# Reading a Binder Interface, One Variant at a Time

Target: RNA 2',3'-cyclic phosphodiesterase from Eubacteriales (possibly one domain of it), MRLFIALPVTRRCREQFWGLSQRLQKWDPQARWERPEKLHLTLAFLGEQPDERAAREALSRVKGREFALTFSHLGRFPGERGDVIFLRPQQSPPLMGLQKQLAQELEQEGIFLEKRPFSPHITLARRGKKEVSWERLPLSPLMLPVRTLSLMESIPSPGGTSYRTLHQIHLEE

Starting binder, the first template: EEEEEEVTEDDLDEIEDELIMILGPGFGEYPPDSPYYPEMERAFRRFYRRNLGRRYSYRRLFRRFFR

Co-folded model of the target and the binder:
């Protein structure tokens, strides 16, 4: 099973995030814009796992209070396949602490994680052209309430990759 | 008769997301003579062996992400 842990863009927030995405598409209509139901902020990629048990145990031990993220910046990651276009949240000590706690719990369950600084973002599009200076476009702030963490499975198919939620935990109010 | 699975653009998109998190943004922008290139190639080879193995050709996949 290919597993990851993420903050989903909940159905309640999807209209705002999708509305923004639709307005941005005019600057690069040839890019591959993500479907609204696939929008998320990844906390950890777990890679190939035999089953969900270790990840579920690790996730069940994560604790914290609810918080919100504010997205006020666009960015791009360059690459050989074109740019990845994303939303970057404002600095969030609760988010960084949450991800650090999660990484520690995953390692205690024997799940290997590469040692890289966490760079939180929501991917909006892929294979973007290099001529657009996304980071210079003005963005009205979007809010995402963070109330749950989801254990997700990536399911490849000829029609594209879909995501299935296997488990969720709730943060305290 | 053994047949390698063709890699789709959607597969490459998902792999790229993982590579960004594992190797950092701009991982494929390093030229081969960069001091960072051997580390990137070693990390990609570990990822490939753990997750993609017999599914895809290593050489074909590497060329999609690295200079």
């Amino acid at each position: 099973m290919r597993l990851f842990i993420a903050l989903p863009v909940t159905r309640r927030c999807r209209e705002q995030f999708w509305g923004l995405s639709q307005r941005l598409q005019k600057w690069d209509p040839q890019a591959r814009w993500e479907r609204p139901e696939k929008l998320h902020l990844t906390l950890a990629f777990l890679g190939e796992q035999p089953d969900e048990r270790a990840a579920r145990e690790a996730l069940s031990r994560v604790k914290g209070r609810e918080f919100a993220l504010t997205f006020s910046h666009l960015g791009r990651f360059p690459g050989e396949r074109g740019d990845v276009i994303f939303l970057r949240p404002q600095q969030s000590p609760p988010l960084m602490g949450l991800q650090k706690q999660l990484a520690q719990e995953l390692e205690q369950e024997g799940i290997f994680l590469e040692k890289r600084p966490f760079s939180p973002h929501i991917t909006l599009a892929r294979r973007g052209k290099k001529e657009v200076s996304w980071e210079r476009l003005p963005l009205s702030p979007l809010m995402l309430p963070v109330r749950t963490l989801s254990l997700m499975e990536s399911i490849p198919s000829p029609g594209g990759t879909s995501y299935r939620t296997l488990h969720q935990i709730h943060l305290e109010e | 008769e053994e047949e390698e699975e063709e890699v789709t653009e959607d597969d490459l998109d998902e792999i790229e997301d993982e590579l960004i998190m594992i190797l950092g943004p701009g991982f494929g922008e390093y030229p081969p003579d960069s001091p960072y290139y051997p580390e990137m190639e070693r990390a990609f080879r570990r990822f490939y062996r753990r997750n993609l193995g017999r599914r895809y050709s290593y050489r074909r996949l590497f060329r999609r992400f690295f200079r």

Everything said here about structure or binding comes from a structure prediction model, and none of it has been tested in a laboratory.

## 1. Tyrosine at 14, glutamate at 67

In the first helix, the binder's Glu14 forms a salt bridge with the target's Lys38, hydrogen-bonds to its Tyr163 and packs against Thr161. Arg67, at the chain's end, only grazes the target's Glu80. What happens with tyrosine in place of Glu14 and glutamate in place of Arg67?

Result: The modelled interaction gets weaker, so the template stays. Tyr14 packs on the target's Arg2, Phe45 and Ser154 and hydrogen-bonds to the backbone of Leu3 and Gly47. Its bulk probably crowds its neighbours: Glu18 loses its salt bridge with Arg2, and Asp17 its packing on Phe45.

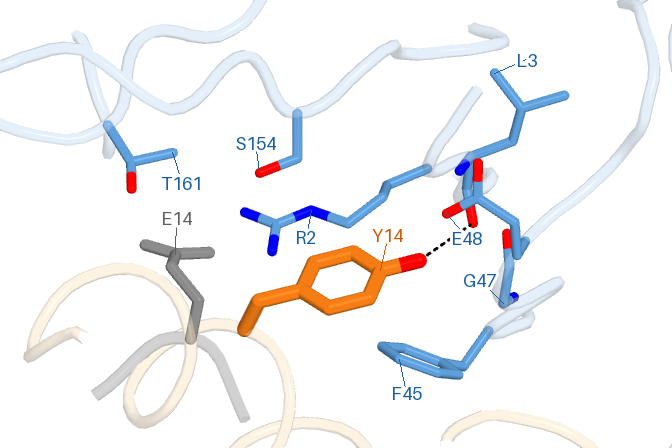
Tyrosine in place of Glu14, with target residues Arg2, Phe45, Ser154 and Thr161; the old side chain is gray, the new one orange and the target's residues blue. Each close-up shows one of several predicted models, with close polar atoms joined by dashes; the description keeps to bonds found in a majority of the models.

## 2. Leucine at 4, valine at 22

Glu4, near the start of the chain, has no steady contact. Ile22, late in the first helix, packs on the target's Glu114. Does leucine in place of Glu4, with valine in place of Ile22, help?

Result: The predicted interaction becomes stronger, and both mutations enter the template. Val22 keeps Glu114, adds packing on the target's Phe45 and makes a backbone hydrogen bond to Arg116. The binder's Phe47 and Asn51 now reach Phe45 too. The smaller valine may let the helices sit closer; Leu4 still touches nothing steadily.

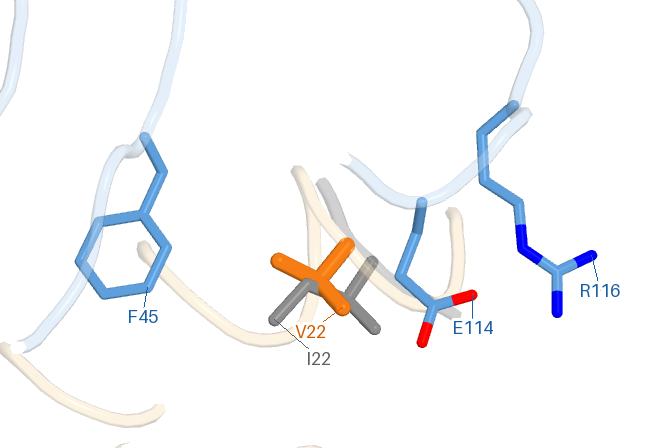
Valine in place of Ile22, with target residues Phe45, Glu114 and Arg116.

## 3. Leucine at 18, leucine at 25

Glu18, in the first helix, forms a salt bridge with the target's Arg2 and packs on Phe45. Pro25, in the loop that follows, packs on Phe77. Can leucine replace both?

Result: Much weaker, by the model's estimate; the template is unchanged. Leu18 still packs on Phe45, while Leu25 packs on Phe86 instead of Phe77. A likely cost is the charge pairing with Arg2, which leucine cannot offer, though the variant doesn't separate the two mutations.

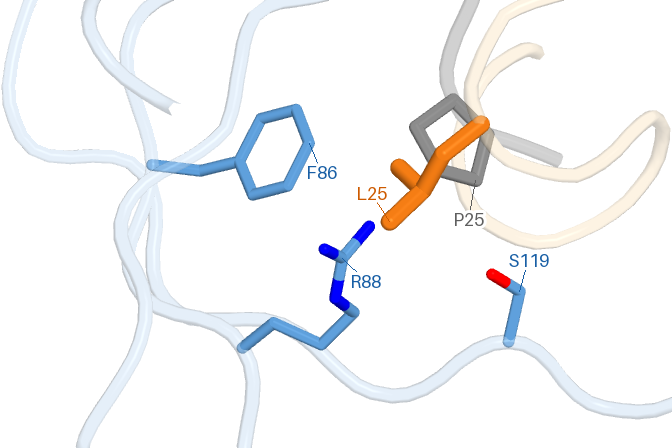
Leucine in place of Pro25, with the old binder laid onto the new pose and target residues Phe86, Arg88 and Ser119.

## 4. Tryptophan at 13, tyrosine at 16

Both positions face a cluster of target arginines from the first helix. Asp13 forms salt bridges with Arg32, Arg81 and Arg127 and packs on Arg126; Glu16 forms one with Arg81. Could aromatic rings do this work, with tryptophan in place of Asp13 and tyrosine in place of Glu16?

Result: The modelled interaction gets far weaker, and the template holds. The model cannot place this variant reliably, so there are no new contacts to interpret. Removing two negative charges from an arginine-rich patch is a plausible cause.

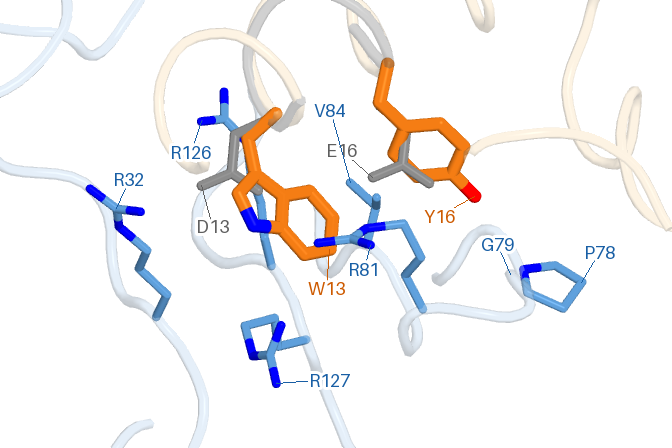
Tryptophan in place of Asp13 and tyrosine in place of Glu16, with target residues including Arg32, Arg81, Arg126 and Arg127.

## 5. Valine at 20, tyrosine at 66

Ile20, in the first helix, packs on the target's Phe77 and Val84. Phe66, near the chain's end, lies at the edge of Glu80. Is valine in place of Ile20, with tyrosine in place of Phe66, an improvement?

Result: No, the predicted interaction is weaker and the template stays. Val20 keeps Val84 and meets His121 but loses Phe77, perhaps because it is smaller. Tyr66 remains at the edge of Glu80.

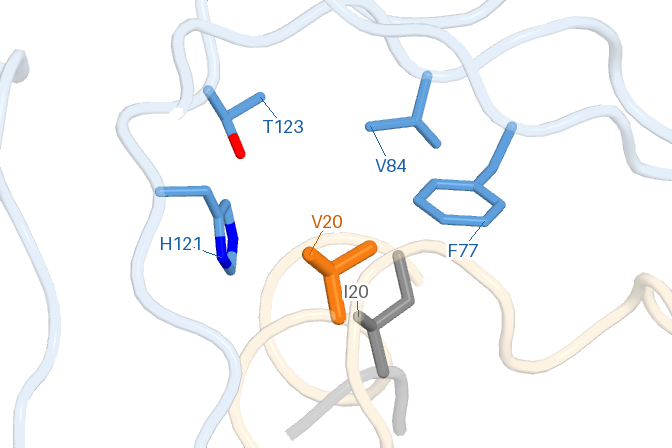
Valine in place of Ile20, with target residues Phe77, Val84, His121 and Thr123.

## 6. Phenylalanine at 15, proline at 43

Ile15, in the first helix, lightly touches the target's Arg2. Ala43, in the second helix, lightly touches Arg116. What do phenylalanine in place of Ile15 and proline in place of Ala43 do?

Result: They leave the modelled interaction weaker, and neither is kept. Phe15 packs on Arg2, but the binder's Val22, Phe47 and Asn51 all let go of the target's Phe45. Proline fits poorly inside a helix, which may explain the shift.

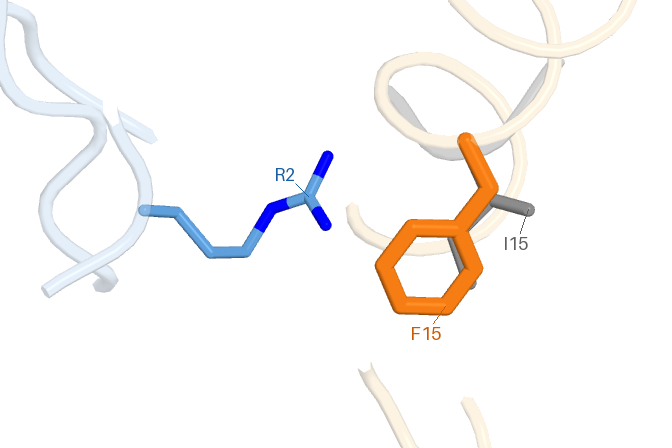
Phenylalanine in place of Ile15, with target residue Arg2.

## 7. Tyrosine at 51, tyrosine at 64

Asn51, in the second helix, packs on the target's Phe45 and hydrogen-bonds to the backbone of Glu48. Arg64, in the third, sits near Arg81, like charge against like. How does tyrosine fare in place of each?

Result: The interaction is predicted to weaken; the template carries on. Tyr51 packs on Gly47 and Glu114 and loses Phe45, keeping only a backbone-to-backbone bond with Glu48. It is probably too large for asparagine's place. Tyr64 removes the like charge but barely meets Glu80 and Arg81.

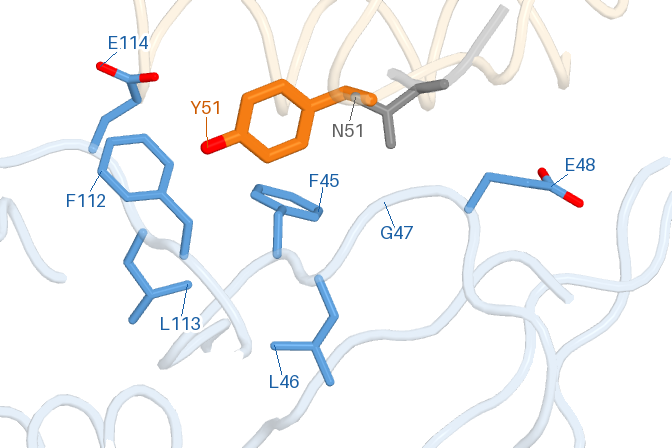
Tyrosine in place of Asn51, with target residues including Phe45, Gly47, Glu48 and Glu114.

## 8. Tryptophan at 12, glutamate at 65

Leu12, in the first helix, and Phe65, in the third, both pack on the target's Arg81. Does the pair still work with tryptophan in place of Leu12 and glutamate in place of Phe65?

Result: The modelled interaction becomes much weaker, leaving the template as it was. No reliable placement emerges, so the contacts cannot explain why. Glutamate could in principle pair with Arg81, so charge alone is no ready answer.

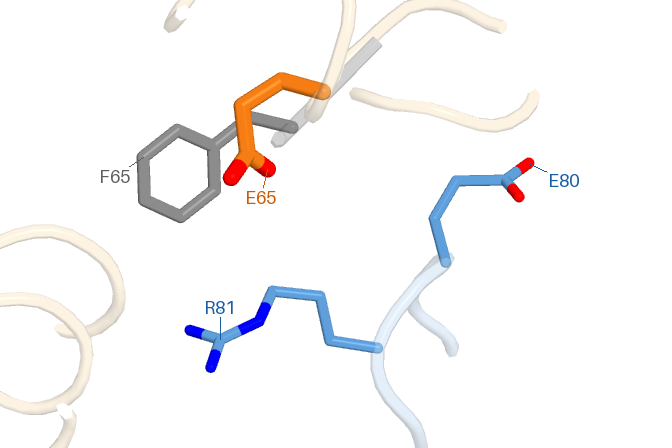
Glutamate in place of Phe65, with target residues Glu80 and Arg81.

## 9. Glutamate at 13, glutamine at 29

Asp13 still holds the target's Arg32, Arg81 and Arg127. Glu29, in the loop after the first helix, packs on Pro78 but lies near the like-charged Glu80. What if glutamate replaces Asp13 and glutamine replaces Glu29?

Result: Much weaker again in the model, so the template remains. Glu13 pairs with Arg32, Arg126 and Arg127 but loses Arg81 and comes close to the target's Glu34. The longer acid may therefore meet repulsion that aspartate avoids. Gln29 only brushes Pro78.

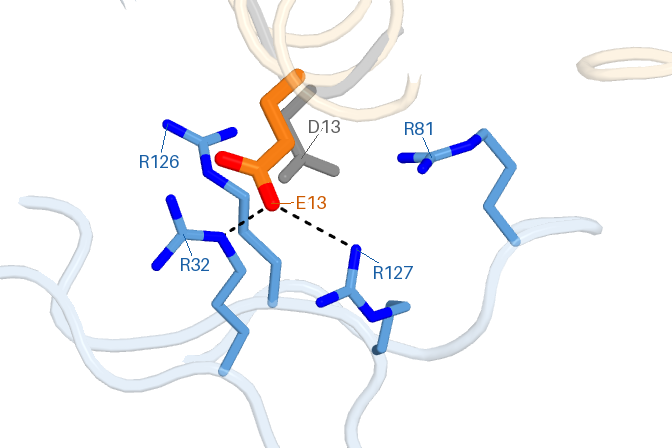
Glutamate in place of Asp13, with target residues Arg32, Arg81, Arg126 and Arg127.

## 10. Proline at 39, glutamate at 43

Glu39 and Ala43, both in the second helix, lightly touch the target's Arg116. Can they become proline and glutamate, respectively?

Result: The predicted interaction drops sharply, and the template is retained. The binder settles in a different pose, with neither new residue in steady contact. Proline probably disturbs the helix, though glutamate's share is unknown.

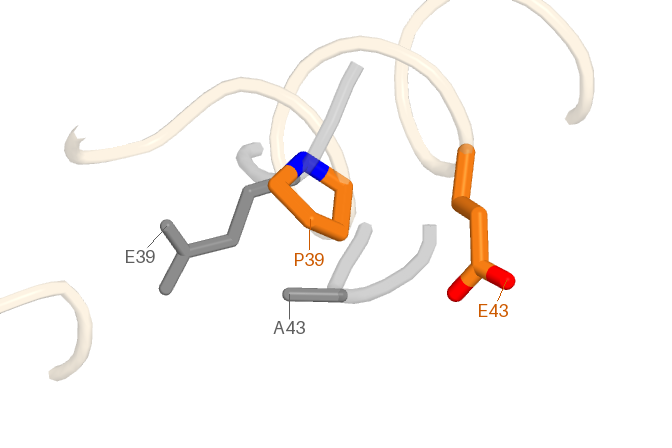
Proline in place of Glu39 and glutamate in place of Ala43, with the old binder laid onto the new pose and no target residue close enough to be drawn.

## 11. Arginine at 21, histidine at 64

Met21, in the first helix, packs on the target's Thr42. Arg64 remains close to Arg81. Does arginine in place of Met21, with histidine in place of Arg64, suit the site?

Result: The model says the interaction is far weaker; the template stands. Arg21 packs on and hydrogen-bonds to Thr42, and His64 packs on Arg81 and bonds to it through its backbone. Meanwhile Glu9 loses its salt bridge with Arg81, a likely part of the cost.

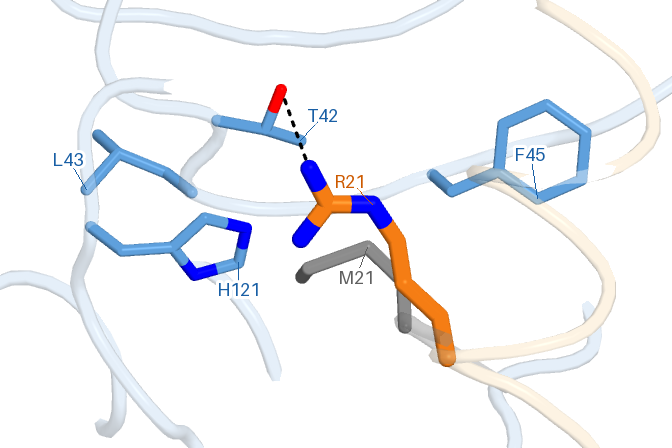
Arginine in place of Met21, with target residues Thr42, Leu43, Phe45 and His121.

## 12. Tryptophan at 9, leucine at 18

Glu9, early in the first helix, forms a salt bridge with the target's Arg81 and packs on Arg127. Glu18 pairs with Arg2 and packs on Phe45. What follows from tryptophan in place of Glu9 and leucine in place of Glu18?

Result: A much weaker modelled interaction, so neither mutation is adopted. Trp9 finds no steady contact, and Leu18 keeps only Phe45. Two acids that faced arginines are gone, which probably matters, but their shares can't be separated.

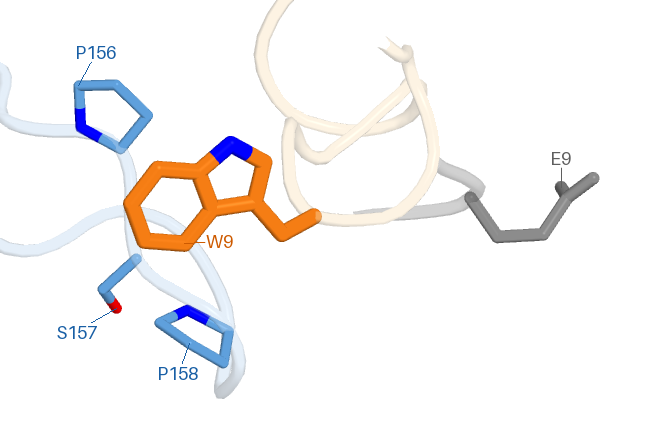
Tryptophan in place of Glu9, with the old binder laid onto the new pose and target residues Pro156, Ser157 and Pro158.

## 13. Threonine at 16, methionine at 39

Glu16 pairs with the target's Arg81, while Glu39 lightly touches Arg116. Will threonine in place of Glu16 and methionine in place of Glu39 serve?

Result: Less well: the predicted interaction is weaker, and the template keeps both glutamates. Thr16 barely meets Arg81 and Val84, and Met39 has no steady contact. Threonine is probably too short, and it lacks the charge, to hold Arg81.

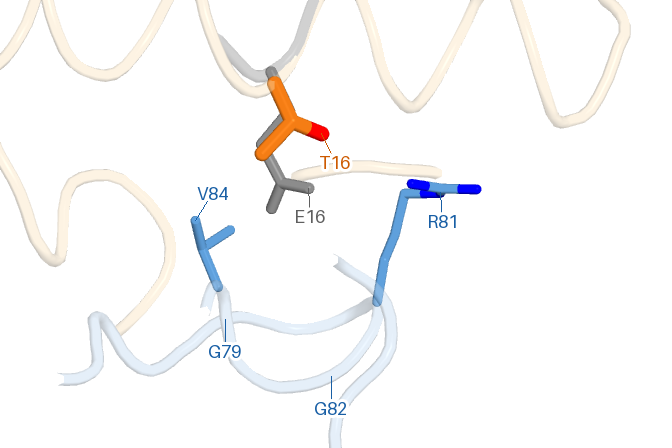
Threonine in place of Glu16, with target residues Gly79, Arg81, Gly82 and Val84.

## 14. Tyrosine at 22, tyrosine at 51

Val22 packs on the target's Phe45 and Glu114, with a backbone bond to Arg116. Asn51 packs on Phe45 and bonds to the backbone of Glu48. Is there room for tyrosine at both positions?

Result: The modelled interaction weakens greatly, and the template is untouched. Tyr22 keeps Glu114 and Arg116, and Tyr51 bonds to the backbone of Glu114, but both lose Phe45. Their size is the likely obstacle.

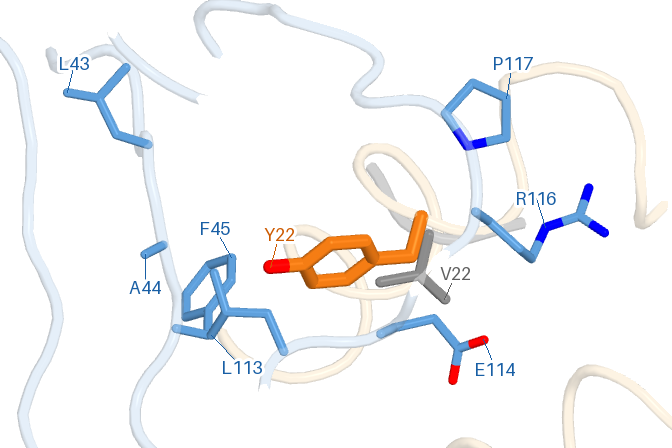
Tyrosine in place of Val22, with the old binder laid onto the new pose and target residues including Phe45, Glu114 and Arg116.

## 15. Glutamine at 14, aspartate at 18

Glu14 pairs with the target's Lys38 and bonds to Tyr163, but also lies near the like-charged Glu34. Glu18 pairs with Arg2 and packs on Phe45. What do glutamine in place of Glu14 and aspartate in place of Glu18 change?

Result: The predicted interaction gets stronger, and both mutations join the template. Gln14 gives up Lys38 and Tyr163 and packs on Arg2 and Thr161. Asp18 keeps its salt bridge and its packing on Phe45. Gln14 may help by easing repulsion from Glu34 without tyrosine's bulk.

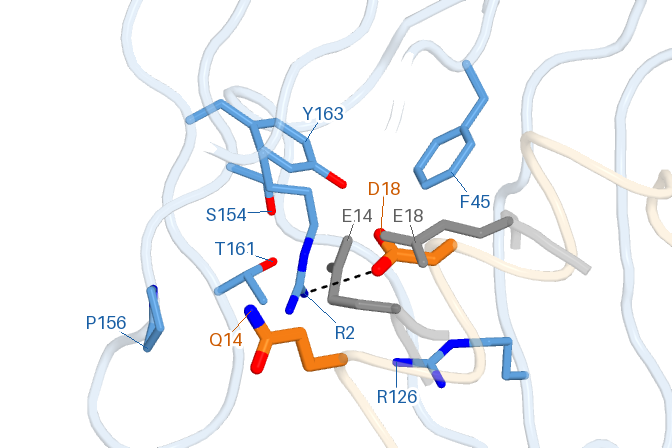
Glutamine in place of Glu14 and aspartate in place of Glu18, with target residues including Arg2, Phe45, Thr161 and Tyr163.

## 16. Asparagine at 25, aspartate at 51

Pro25 now packs on the target's Phe77, Val84, Phe86 and His121. Asn51 still packs on Phe45 and bonds to the backbone of Glu48. How do asparagine in place of Pro25 and aspartate in place of Asn51 compare?

Result: They make the modelled interaction weaker, so the template stays. Asn25 gains hydrogen bonds to His121, Thr123 and Arg126 but loses Phe86; Asp51 pairs with Arg2 instead of holding Glu48. The pose shifts too. A polar side chain probably suits this greasy pocket less well than proline.

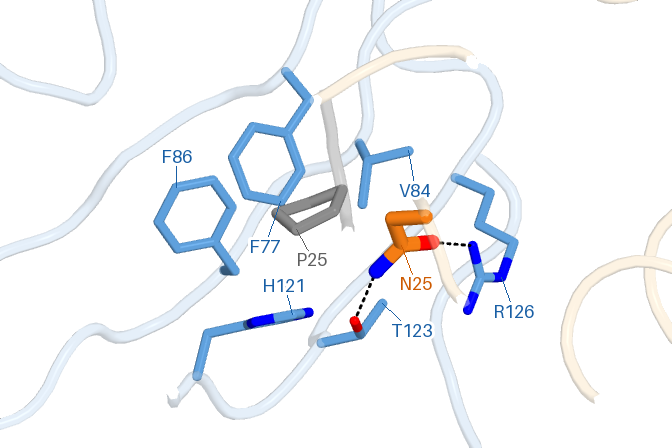
Asparagine in place of Pro25, with target residues including Phe77, Val84, Phe86 and His121.

## 17. Serine at 50, asparagine at 66

Arg50, in the second helix, packs on the target's Phe112. Phe66 sits at the margin, near Glu80. Can serine replace Arg50 while asparagine replaces Phe66?

Result: The interaction is far weaker in the model, and the template keeps both residues. With no dependable pose, the cause stays open, though serine is likely too short to cover Phe112 as arginine does.

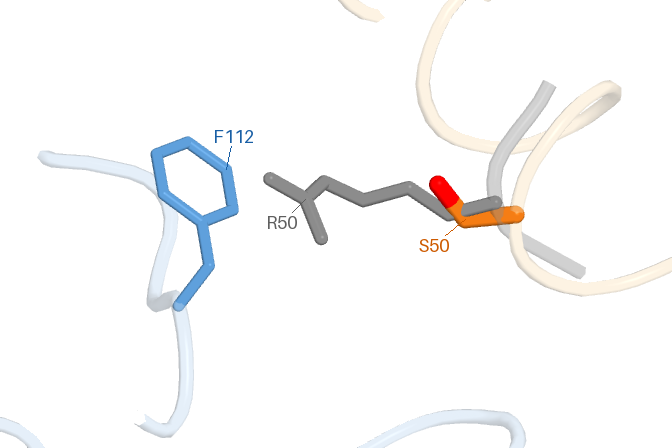
Serine in place of Arg50, with target residue Phe112.

## 18. Glutamine at 16, glycine at 43

Glu16 pairs with the target's Arg81 and packs on Arg126; Ala43 lightly touches Glu114. Does anything change with glutamine in place of Glu16 and glycine in place of Ala43?

Result: Hardly anything: the modelled interaction is about as strong as before, and the template is kept. Gln16 hydrogen-bonds to Arg81, while Gly43 has no steady contact. Glutamine's length and polarity probably make up for much of the lost charge.

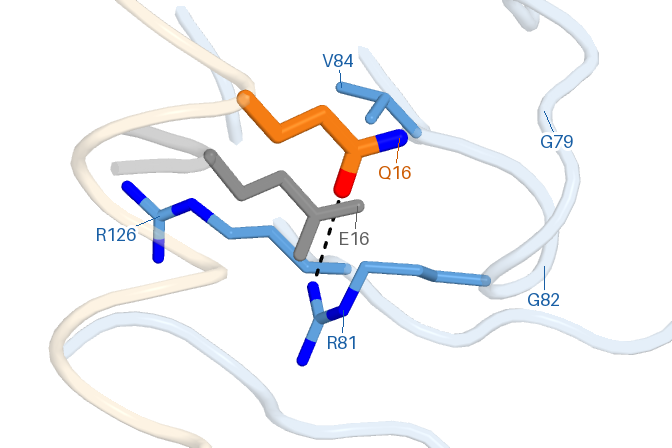
Glutamine in place of Glu16, with target residues including Arg81, Val84 and Arg126.

## 19. Glutamate at 17, threonine at 40

Asp17, in the first helix, forms a salt bridge with the target's Arg126 but lies near Glu34. Met40, in the second helix, packs on Arg116. What do glutamate in place of Asp17 and threonine in place of Met40 bring?

Result: A stronger predicted interaction, and both mutations are carried forward. Glu17 keeps Arg126, adds a salt bridge with Lys38 and hydrogen-bonds to Thr161 and Tyr163, although Glu34 is still close. Its extra length probably gives it this reach. Thr40 has no steady contact.

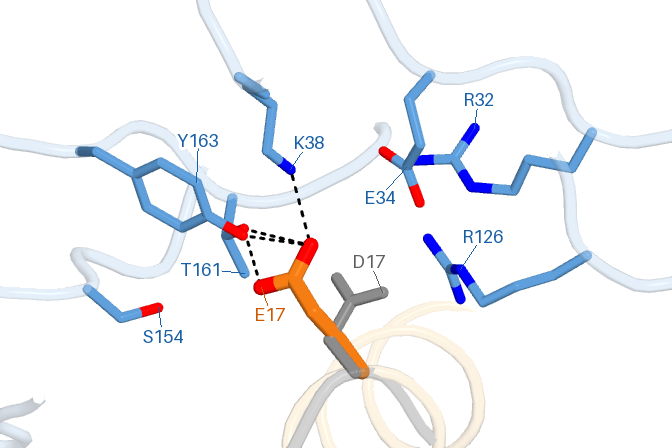
Glutamate in place of Asp17, with target residues including Glu34, Lys38, Arg126, Thr161 and Tyr163.

## The final design

This last template is the best design overall, with a predicted interaction far stronger than the starting binder's. It carries Leu4, Gln14, Glu17, Asp18, Val22 and Thr40.

Final binder: EEELEEVTEDDLDQIEEDLIMVLGPGFGEYPPDSPYYPETERAFRRFYRRNLGRRYSYRRLFRRFFR

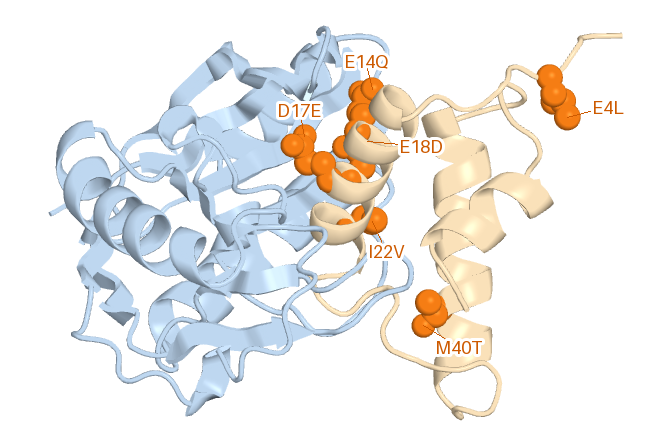
The whole final complex, with the target pale blue, the binder pale orange and the side chains that differ from the start shown as orange spheres.

## What this target wants from a binder

The predictions favor a first helix lined with acids facing the target's basic residues. Glu9 answers Arg81, Asp13 answers Arg32, Arg126 and Arg127, Glu17 answers Lys38 and Arg126, and Asp18 answers Arg2. Length matters as well as charge: the variant with a longer acid at 13 does worse, the one with a longer acid at 17 better. Position 16 is more tolerant, since glutamine roughly holds level with glutamate there, while the variants with threonine or tyrosine fall behind. At 14, glutamine looks preferable to glutamate or tyrosine.

Between these charges, the target's Phe45, Phe77, Val84 and Phe86 call for compact, greasy side chains: Ile20, Met21, Val22 and Pro25. On the second helix, Asn51 fits beside Phe45 and Glu48, and Arg50 covers Phe112.

The predictions advise against large aromatic residues at 13, 22 and 51, leucine at 18, and proline within the second helix. Because every variant pairs two mutations, these are leanings, not isolated effects.